The target was a helix-turn-helix transcriptional regulator from Enterococcus.

Target sequence: MDRSTPPLKVEVSHTLSKEQLDSISSQVIQTTLEALEEAKRTVGIKQLLNKKEACRFLDCSPQQLELFISKGLKYHRVGERTYYFDRDEIMAFIKQF

Starting antibody Fv, numbered sequentially along each chain: VH: EVQLVESGGGLVQPGGSLRLSCAASGFTISSYPMSWVRQAPGKGLEWVSVINHDGSTDYADSVKGRFTISRHNSKNTLYLQMNSLRAEDTAVYYCARGHFLFEVWGQGTTVTVSS VL: DIVMTQSPSFLSASVGDRVTITCRASQGIDKSLAWYQQKPGKAPKLLIYAANTLESGVPSRFSGSGSGTEFTLTISSLQPEDFATYYCQQTDIDYPSTFGQGTKLEIK

Co-folded model of the target and the binder:
């Protein structure tokens, strides 16, 4: 059924163009929604991700995460300059592309 | 088209106060981190403050306790309240979209703190 | 805080020259580095992010390199419109944003 869509894990280059970001949002939205529902049913998955975990979840470099933040990826401060990323907010961000 | 326009700069005596404004158009400021970055005459750039999309704030040590960043979401406007101003606060103040990477900048508004 | 140090502080060169500006971070920042161009009386303009990625609309004569603590901005063939001051900035989310002191480039 979804053989044409990539797995949840997305290989995102640190040199993404606007066209690449647009293409990623279409494929990632479909794959991510299916994978999120699967994960919710089978294995407890950490909802709140730190920088390292967010990069791993997105399969991206820290510099790519910096770019996503500049493009509107939401994050939340905890204490002094410690940031976490909500998995649902990551999915919502990707869905815009 | 994305645009930021600062206003509210002027001449003020040490110990005085000013409030800077930054009107944004072409995007919703509450969806992005928004910062103030300043530049003293003949000097480099210094990040001053950020307000994140969730309303949390951060400040450079040099202005902590004296400056307050805020926004009015329905006016799509960012503010910087500057109290207890010092001569070393003299600078052009830029509004910028971002926290760690600044892709959009305003034209700047000049604050002069002089006796 | 991470201190960013640029060299040289000012540089004079002719149209057509290859120009190199160096930025050093006080600790390792991987590739979390941006370069900005600022012309007199204007706001800074983002040129390069992630150490070596050109921002959209930036001429290909601009390039960046480096990782860790040492970074370089290169202009391969200097043009009259490149007269400006250049700033590096560390972009690592673990630290408050800090900028280099700037390099003023003058065209002979």
């Amino acid at each position: 059924m979804d053989r044409s869509t990539p797995p949840l894990k997305v290989e995102v280059s640190h040199t993404l163009s606007k066209e690449q970001l647009d293409s990623i949002s279409s494929q990632v939205i479909q794959t991510t929604l299916e994978a999120l529902e699967e994960a919710k049913r089978t294995v407890g998955i950490k909802q709140l991700l730190n920088k390292k975990e967010a990069c791993r979840f997105l399969d991206c470099s820290p510099q790519q995460l910096e770019l996503f933040i500049s493009k509107g990826l939401k994050y939340h401060r905890v204490g002094e300059r410690t940031y976490y990323f909500d998995r649902d907010e990551i999915m919502a961000f990707i869905k815009q592309f | 088209e994305v645009q930021l326009v600062e206003s509210g700069g002027g001449l003020v005596q040490p110990g005085g106060s000013l409030r800077l404004s930054c009107a944004a158009s072409g995007f919703t400021i509450s969806s992005y981190p928004m910062s103030w970055v300043r530049q003293a005459p003949g000097k480099g750039l210094e990040w001053v403050s950020v307000i994140n999309h969730d309303g949390s704030t951060d400040y450079a040590d040099s202005v902590k306790g004296r400056f307050t960043i805020s926004r009015h979401n329905s006016k799509n406007t960012l503010y910087l309240q500057m109290n207890s101003l010092r001569a070393e606060d003299t600078a052009v103040y830029y509004c910028a979209r971002g926290h760690f990477l600044f892709e959009v900048w305003g034209q700047g508004t000049t604050v002069t703190v002089s006796s | 805080d991470i201190v960013m140090t640029q060299s040289p502080s000012f540089l004079s060169a002719s149209v057509g020259d290859r120009v190199t500006i160096t930025c050093r971070a006080s600790q390792g920042i991987d590739k979390s580095l941006a370069w900005y161009q600022q012309k007199p009386g204007k706001a800074p303009k983002l040129l390069i992010y992630a150490a070596n990625t050109l921002e959209s609309g930036v001429p290909s004569r601009f390039s960046g390199s480096g990782s860790g603590t040492e970074f370089t901005l290169t202009i391969s063939s200097l043009q009259p419109e490149d007269f400006a001051t250049y700033y590096c900035q560390q972009t690592d989310i673990d630290y408050p944003s800090t900028f280099g002191q700037g390099t003023k480039l003058e065209i002979k």

All structures and outcomes here came from computational prediction, not from laboratory measurement.

## Heavy-chain P33E + T57I

P33 in CDR-H1 rested against target Y75, and the backbone of T57 in CDR-H2 hydrogen-bonded to target R77. The double mutation was predicted to destabilize the complex. I57 kept the backbone bond and E33 bonded to Y75, but heavy-chain D58 and Y59 lost contacts with target R81. Burying a charge beside an aromatic ring may have been costly, although neither mutation was tested alone.

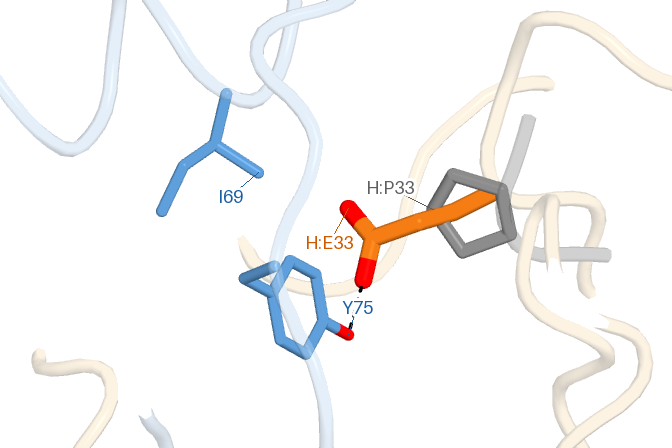
Heavy-chain P33E beside target I69 and Y75, with the old side chain gray, the new one orange and target residues blue. Only one of the repeated predictions is pictured each time, with dashes for its possible hydrogen bonds; a bond that most other predictions lack is treated as absent in the text.

## Light-chain T91L + P96K

In CDR-L3, T91 hydrogen-bonded to target E66 and P96 lay against target R81. Replacing both destabilized the modelled complex. L91 touched E66 without bonding, while K96 brought a positive charge beside R81. Either mismatch could explain the result.

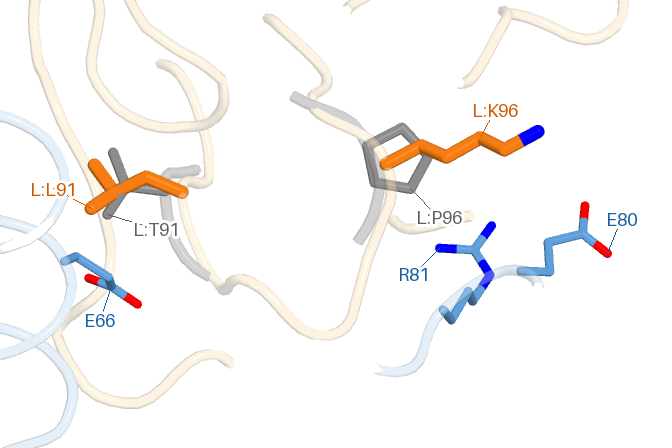
Light-chain T91L + P96K with target E66, E80 and R81.

## Heavy-chain F100L + light-chain I93V

F100 in CDR-H3 contacted target I69 and Y83, and I93 in CDR-L3 contacted target K51 and F85. The mutant was predicted to form a less stable complex. L100 exchanged Y83 for target E66, while V93 exchanged F85 for Y83 and gained a backbone bond to target R77. The smaller side chains probably filled this hydrophobic patch less well.

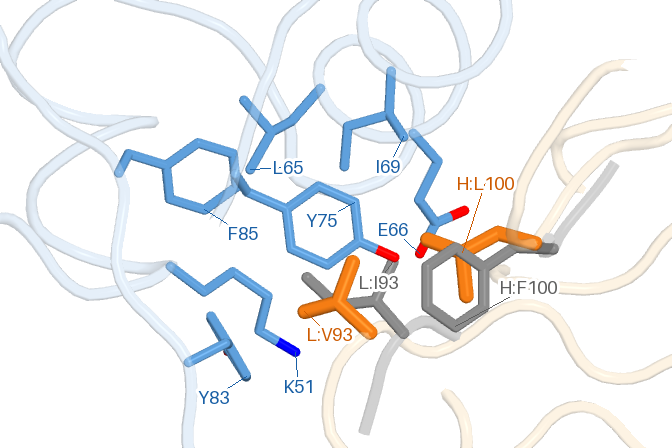
Heavy-chain F100L + light-chain I93V among target K51, L65, E66, I69, Y75, Y83 and F85.

## Heavy-chain Y59T

Y59 in CDR-H2 hydrogen-bonded to target R81 through its backbone. Threonine left predicted stability about the same and was not retained. The bond persisted, presumably because it did not require the ring.

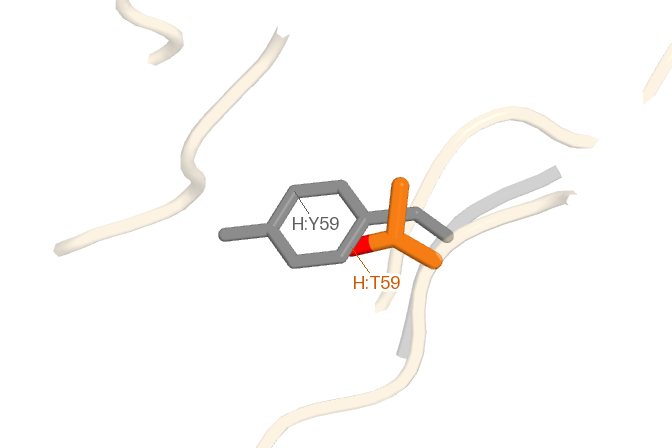
Heavy-chain Y59T, with no target residue near enough to draw.

## Heavy-chain Y32F

Y32 in CDR-H1 lay against target K71 and G72. Removing its hydroxyl was predicted to stabilize the complex, and this mutant became the baseline. F32 kept both contacts and reached target S70, while heavy-chain D58 gained a salt bridge to target R77. The hydroxyl had made no bond to the target, so its removal may have eased burial of the ring.

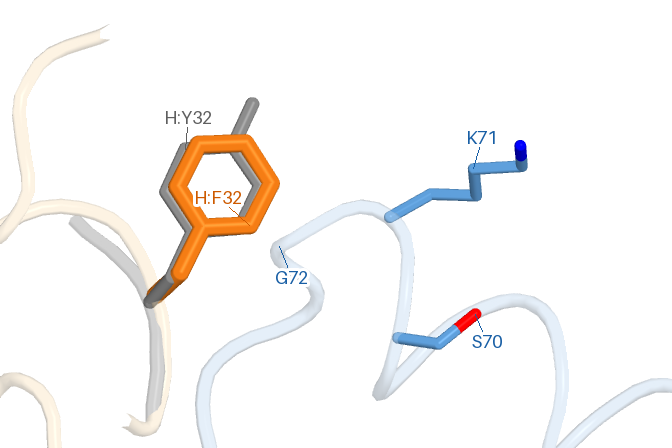
Heavy-chain Y32F beside target S70, K71 and G72.

## Heavy-chain N52K + D54N

In CDR-H2, N52 touched and hydrogen-bonded to target Y75, while D54 bonded to target H76. Together the mutations were predicted to destabilize the complex. N54 preserved its bond, but K52 lost the bond to Y75 and sat near target R77. A more positive loop probably suited this basic surface poorly.

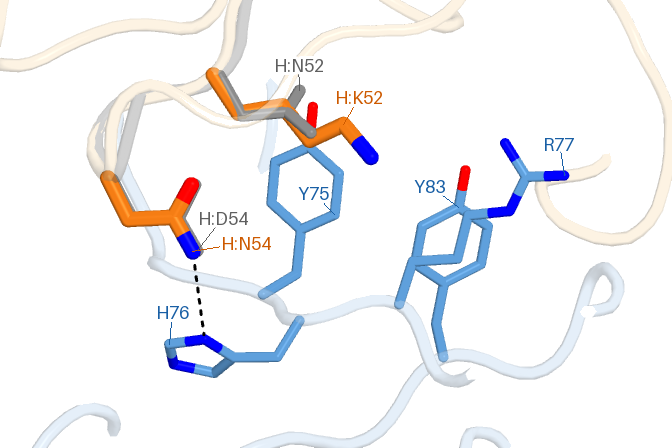
Heavy-chain N52K + D54N near target Y75, H76, R77 and Y83, with the old binder overlaid on the new pose.

## Light-chain Y95L

Y95 in CDR-L3 had no consistent target contact. Leucine there destabilized the predicted complex. L95 only grazed target R81, and heavy-chain D58 and Y59 lost contacts with that arginine. Direct contacts at position 95 did not explain the result; the tyrosine may have supported neighboring loops.

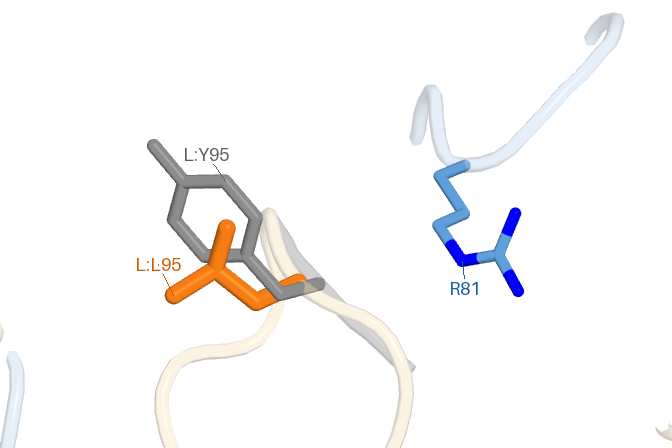
Light-chain Y95L near target R81.

## Light-chain D94R

D94 in CDR-L3 formed a salt bridge with target K51. Reversing its charge was predicted to destabilize the complex greatly. R94 placed a positive group near the lysine, most likely turning attraction into repulsion.

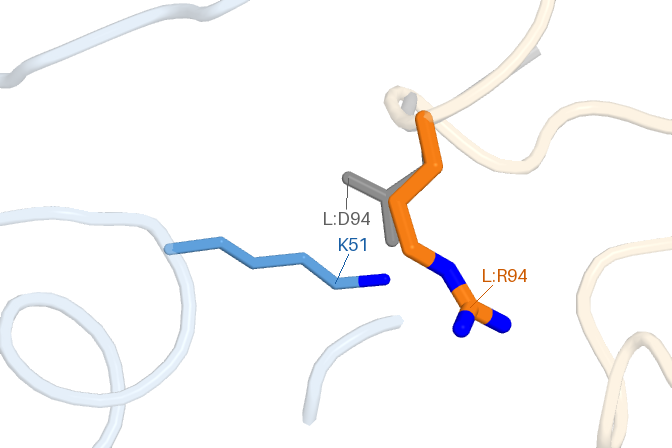
Light-chain D94R beside target K51.

## Light-chain D92K

D92, also in CDR-L3, made another salt bridge with target K51. Lysine destabilized the computed complex. K92 stood near K51, light-chain I93 shifted from target F85 toward L65, E66 and I69, and light-chain D30 lost its bond to target Q63. Charge repulsion was again the likely cause.

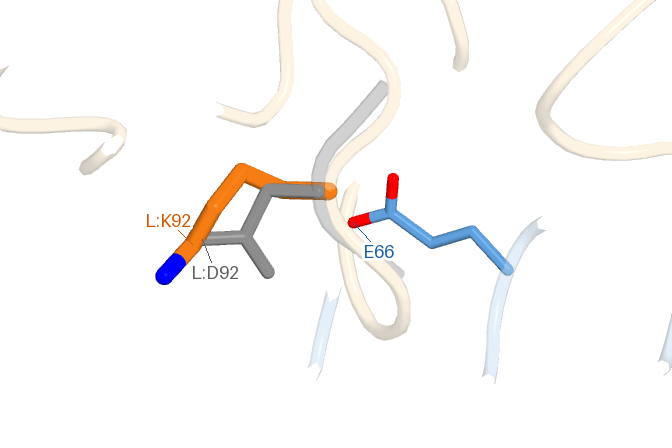
Light-chain D92K near target E66, with the old binder overlaid on the new pose.

## Heavy-chain T57E + light-chain S32F

T57 bonded through its backbone to target R77, while S32 in CDR-L1 hydrogen-bonded to target Q63 and E66. A large destabilization was predicted for this mutant. E57 kept the backbone bond, whereas F32 pressed against target P62, Q63 and E66 without either hydrogen bond. Covering polar groups with a nonpolar ring was a plausible cause, though T57E may have contributed.

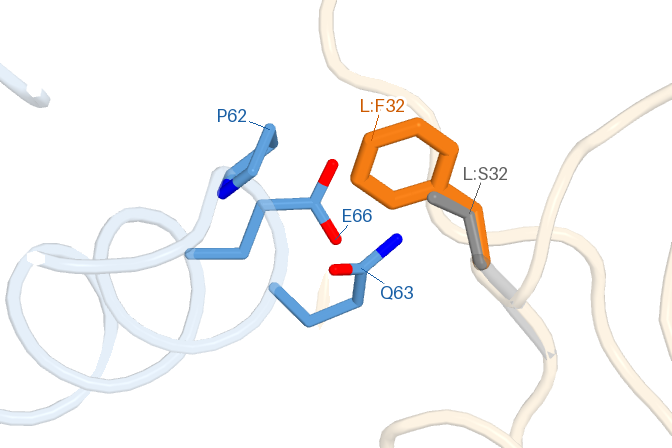
Light-chain S32F near target P62, Q63 and E66, with the old binder overlaid on the new pose.

## Heavy-chain H99Y

H99 in CDR-H3 hydrogen-bonded to target Y75 and leaned on target Y83. Tyrosine was predicted to destabilize the complex. Y99 still touched Y83 but lost the bond, suggesting that histidine's compact ring positioned a polar atom where tyrosine could not.

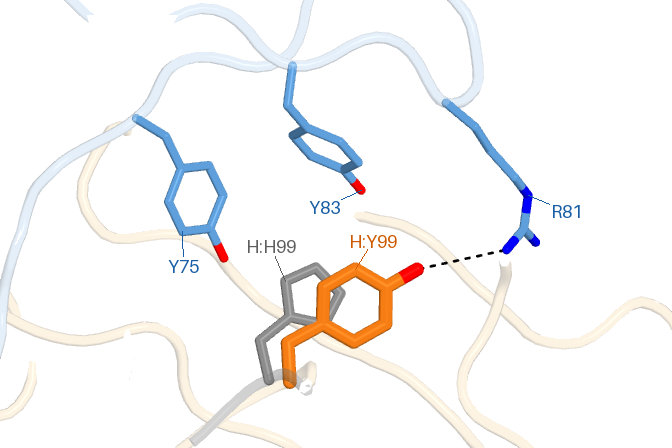
Heavy-chain H99Y with target Y75, R81 and Y83.

## Light-chain S32D + P96S

S32 bonded to target Q63 and E66, and P96 touched target R81. The pair of mutations strongly destabilized the modelled complex. S96 gained a hydrogen bond to R81, while D32 kept only the Q63 bond and set a negative charge beside E66. Repulsion between the carboxylates may have dominated, although its effect was not isolated.

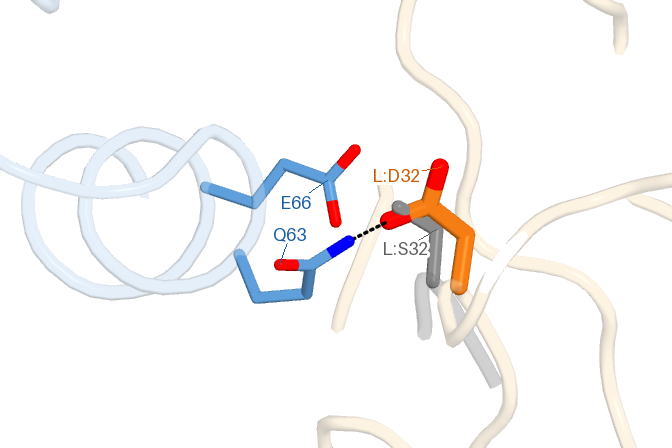
Light-chain S32D beside target Q63 and E66.

## Light-chain S32G

This mutation removed the serine side chain that bonded to target Q63 and E66. On its own, it was predicted to destabilize the complex greatly. G32 scarcely reached either residue, and light-chain D30 also lost its Q63 bond. Together with the phenylalanine and aspartate mutants, this suggested a need for a small, neutral hydrogen-bond donor.

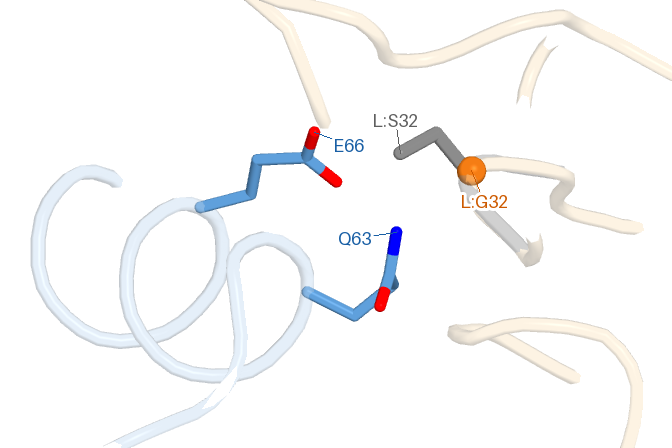
Light-chain S32G beside target Q63 and E66.

## Heavy-chain D54Y + F100W

D54 hydrogen-bonded to target H76, and F100 lay against target I69 and Y83. The mutations were predicted to stabilize the complex, and both joined Y32F in the baseline. Y54 spread across target K74, H76 and E89 and hydrogen-bonded to E89. W100 kept the old contacts and added target Y75. The larger aromatics probably covered more surface, but neither could be credited separately.

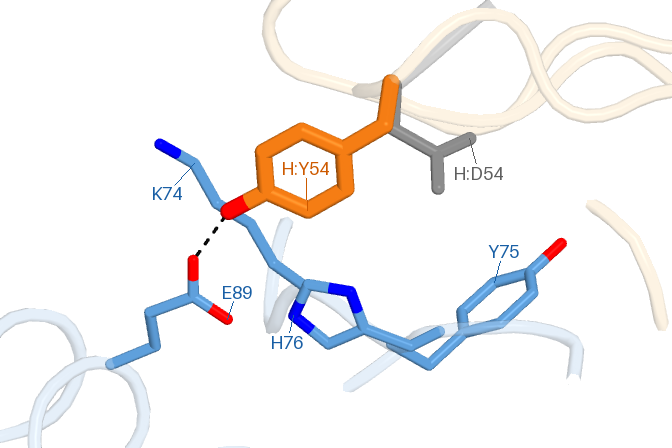
Heavy-chain D54Y with target K74, Y75, H76 and E89.

## Heavy-chain L101I

L101 in CDR-H3 touched target L67 and S70. Predicted stability was essentially unchanged with isoleucine, so the baseline stood. I101 kept S70 and traded L67 for target E66, apparently an even exchange between side chains of equal size.

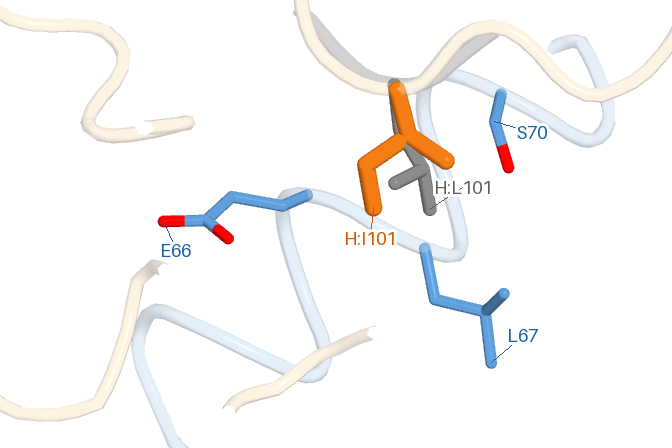
Heavy-chain L101I beside target E66, L67 and S70.

## Heavy-chain P33A

P33 still rested against target Y75. Alanine had little effect on computed stability and was not carried forward. A33 maintained the contact, suggesting that a small nonpolar side chain sufficed without proline's ring.

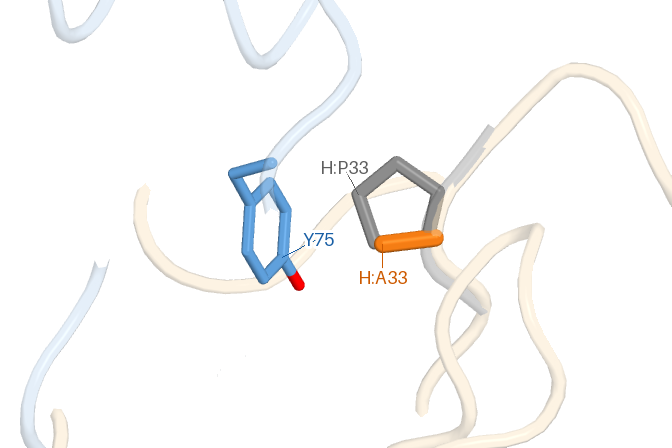
Heavy-chain P33A near target Y75, with the old binder overlaid on the new pose.

## Heavy-chain P33I + Y54W

P33 contacted target Y75, while Y54 touched target K74, H76 and E89 and bonded to the last. Enlarging both was predicted to destabilize the complex severely. I33 additionally reached target I69, W54 bonded to H76 instead of E89, and heavy-chain contacts with target R81 were lost. Crowding at position 33 or loss of the E89 bond could have been responsible.

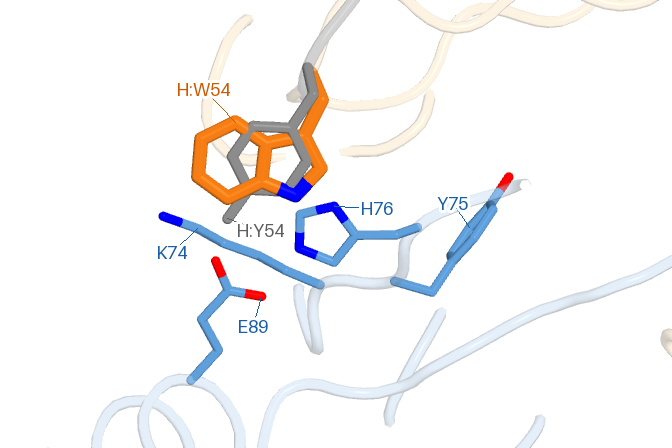
Heavy-chain Y54W with target K74, Y75, H76 and E89.

## Heavy-chain D58L

D58 in CDR-H2 formed salt bridges with target R77 and R81. Leucine was predicted to destabilize the complex. L58 touched target R77 and E80 but made neither bridge, and heavy-chain Y54 lost its bond to target E89. Nonpolar contact apparently could not replace charge pairing.

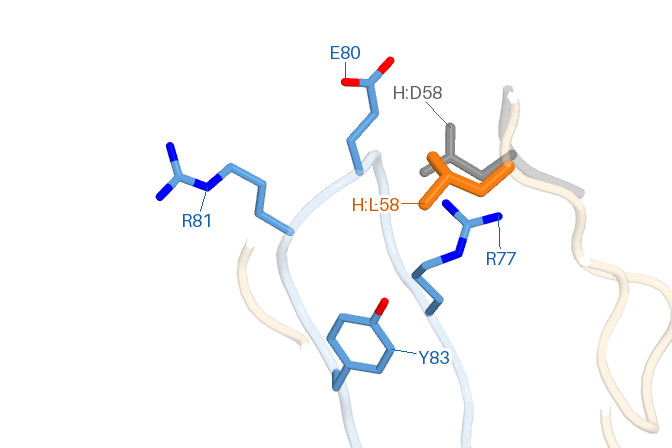
Heavy-chain D58L among target R77, E80, R81 and Y83.

## The resulting design

The best design carried heavy-chain Y32F + D54Y + F100W. It was predicted to form a more stable complex than the starting antibody, with moderate confidence in the modelled interface.

Final sequence: VH: EVQLVESGGGLVQPGGSLRLSCAASGFTISSFPMSWVRQAPGKGLEWVSVINHYGSTDYADSVKGRFTISRHNSKNTLYLQMNSLRAEDTAVYYCARGHWLFEVWGQGTTVTVSS VL: DIVMTQSPSFLSASVGDRVTITCRASQGIDKSLAWYQQKPGKAPKLLIYAANTLESGVPSRFSGSGSGTEFTLTISSLQPEDFATYYCQQTDIDYPSTFGQGTKLEIK

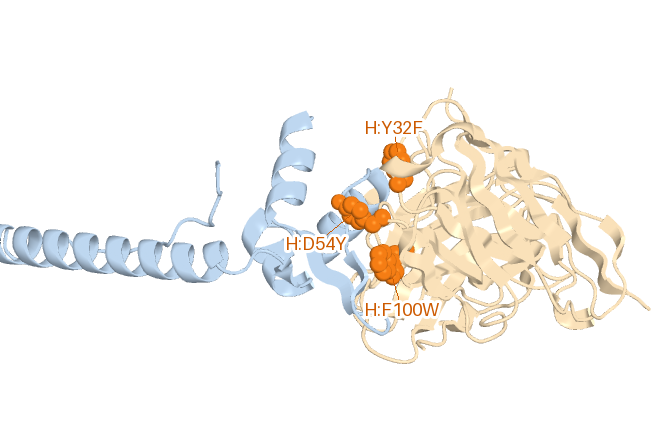
The whole final complex, with the target pale blue, the binder pale orange and side chains differing from the start as orange spheres.

## What the predictions favored

On the light chain, the predictions favored precise polar pairing: acidic residues at 92 and 94 for target K51, and serine at 32 for target Q63 and E66. They also favored keeping Y95, despite its lack of steady contact.

On the heavy chain, they favored aspartate at 58 for target R77 and R81, histidine at 99 and a small nonpolar residue at 33 for target Y75, and phenylalanine at 32 against target K71 and G72. Tyrosine at 54 and tryptophan at 100 were favored as a pair, the first covering target K74, H76 and E89, the second target I69, Y75 and Y83.

The changes to avoid, by these predictions, were positive charges near target K51, R77 or R81, added negative charge beside target E66, and nonpolar replacements for side chains that made salt bridges or hydrogen bonds.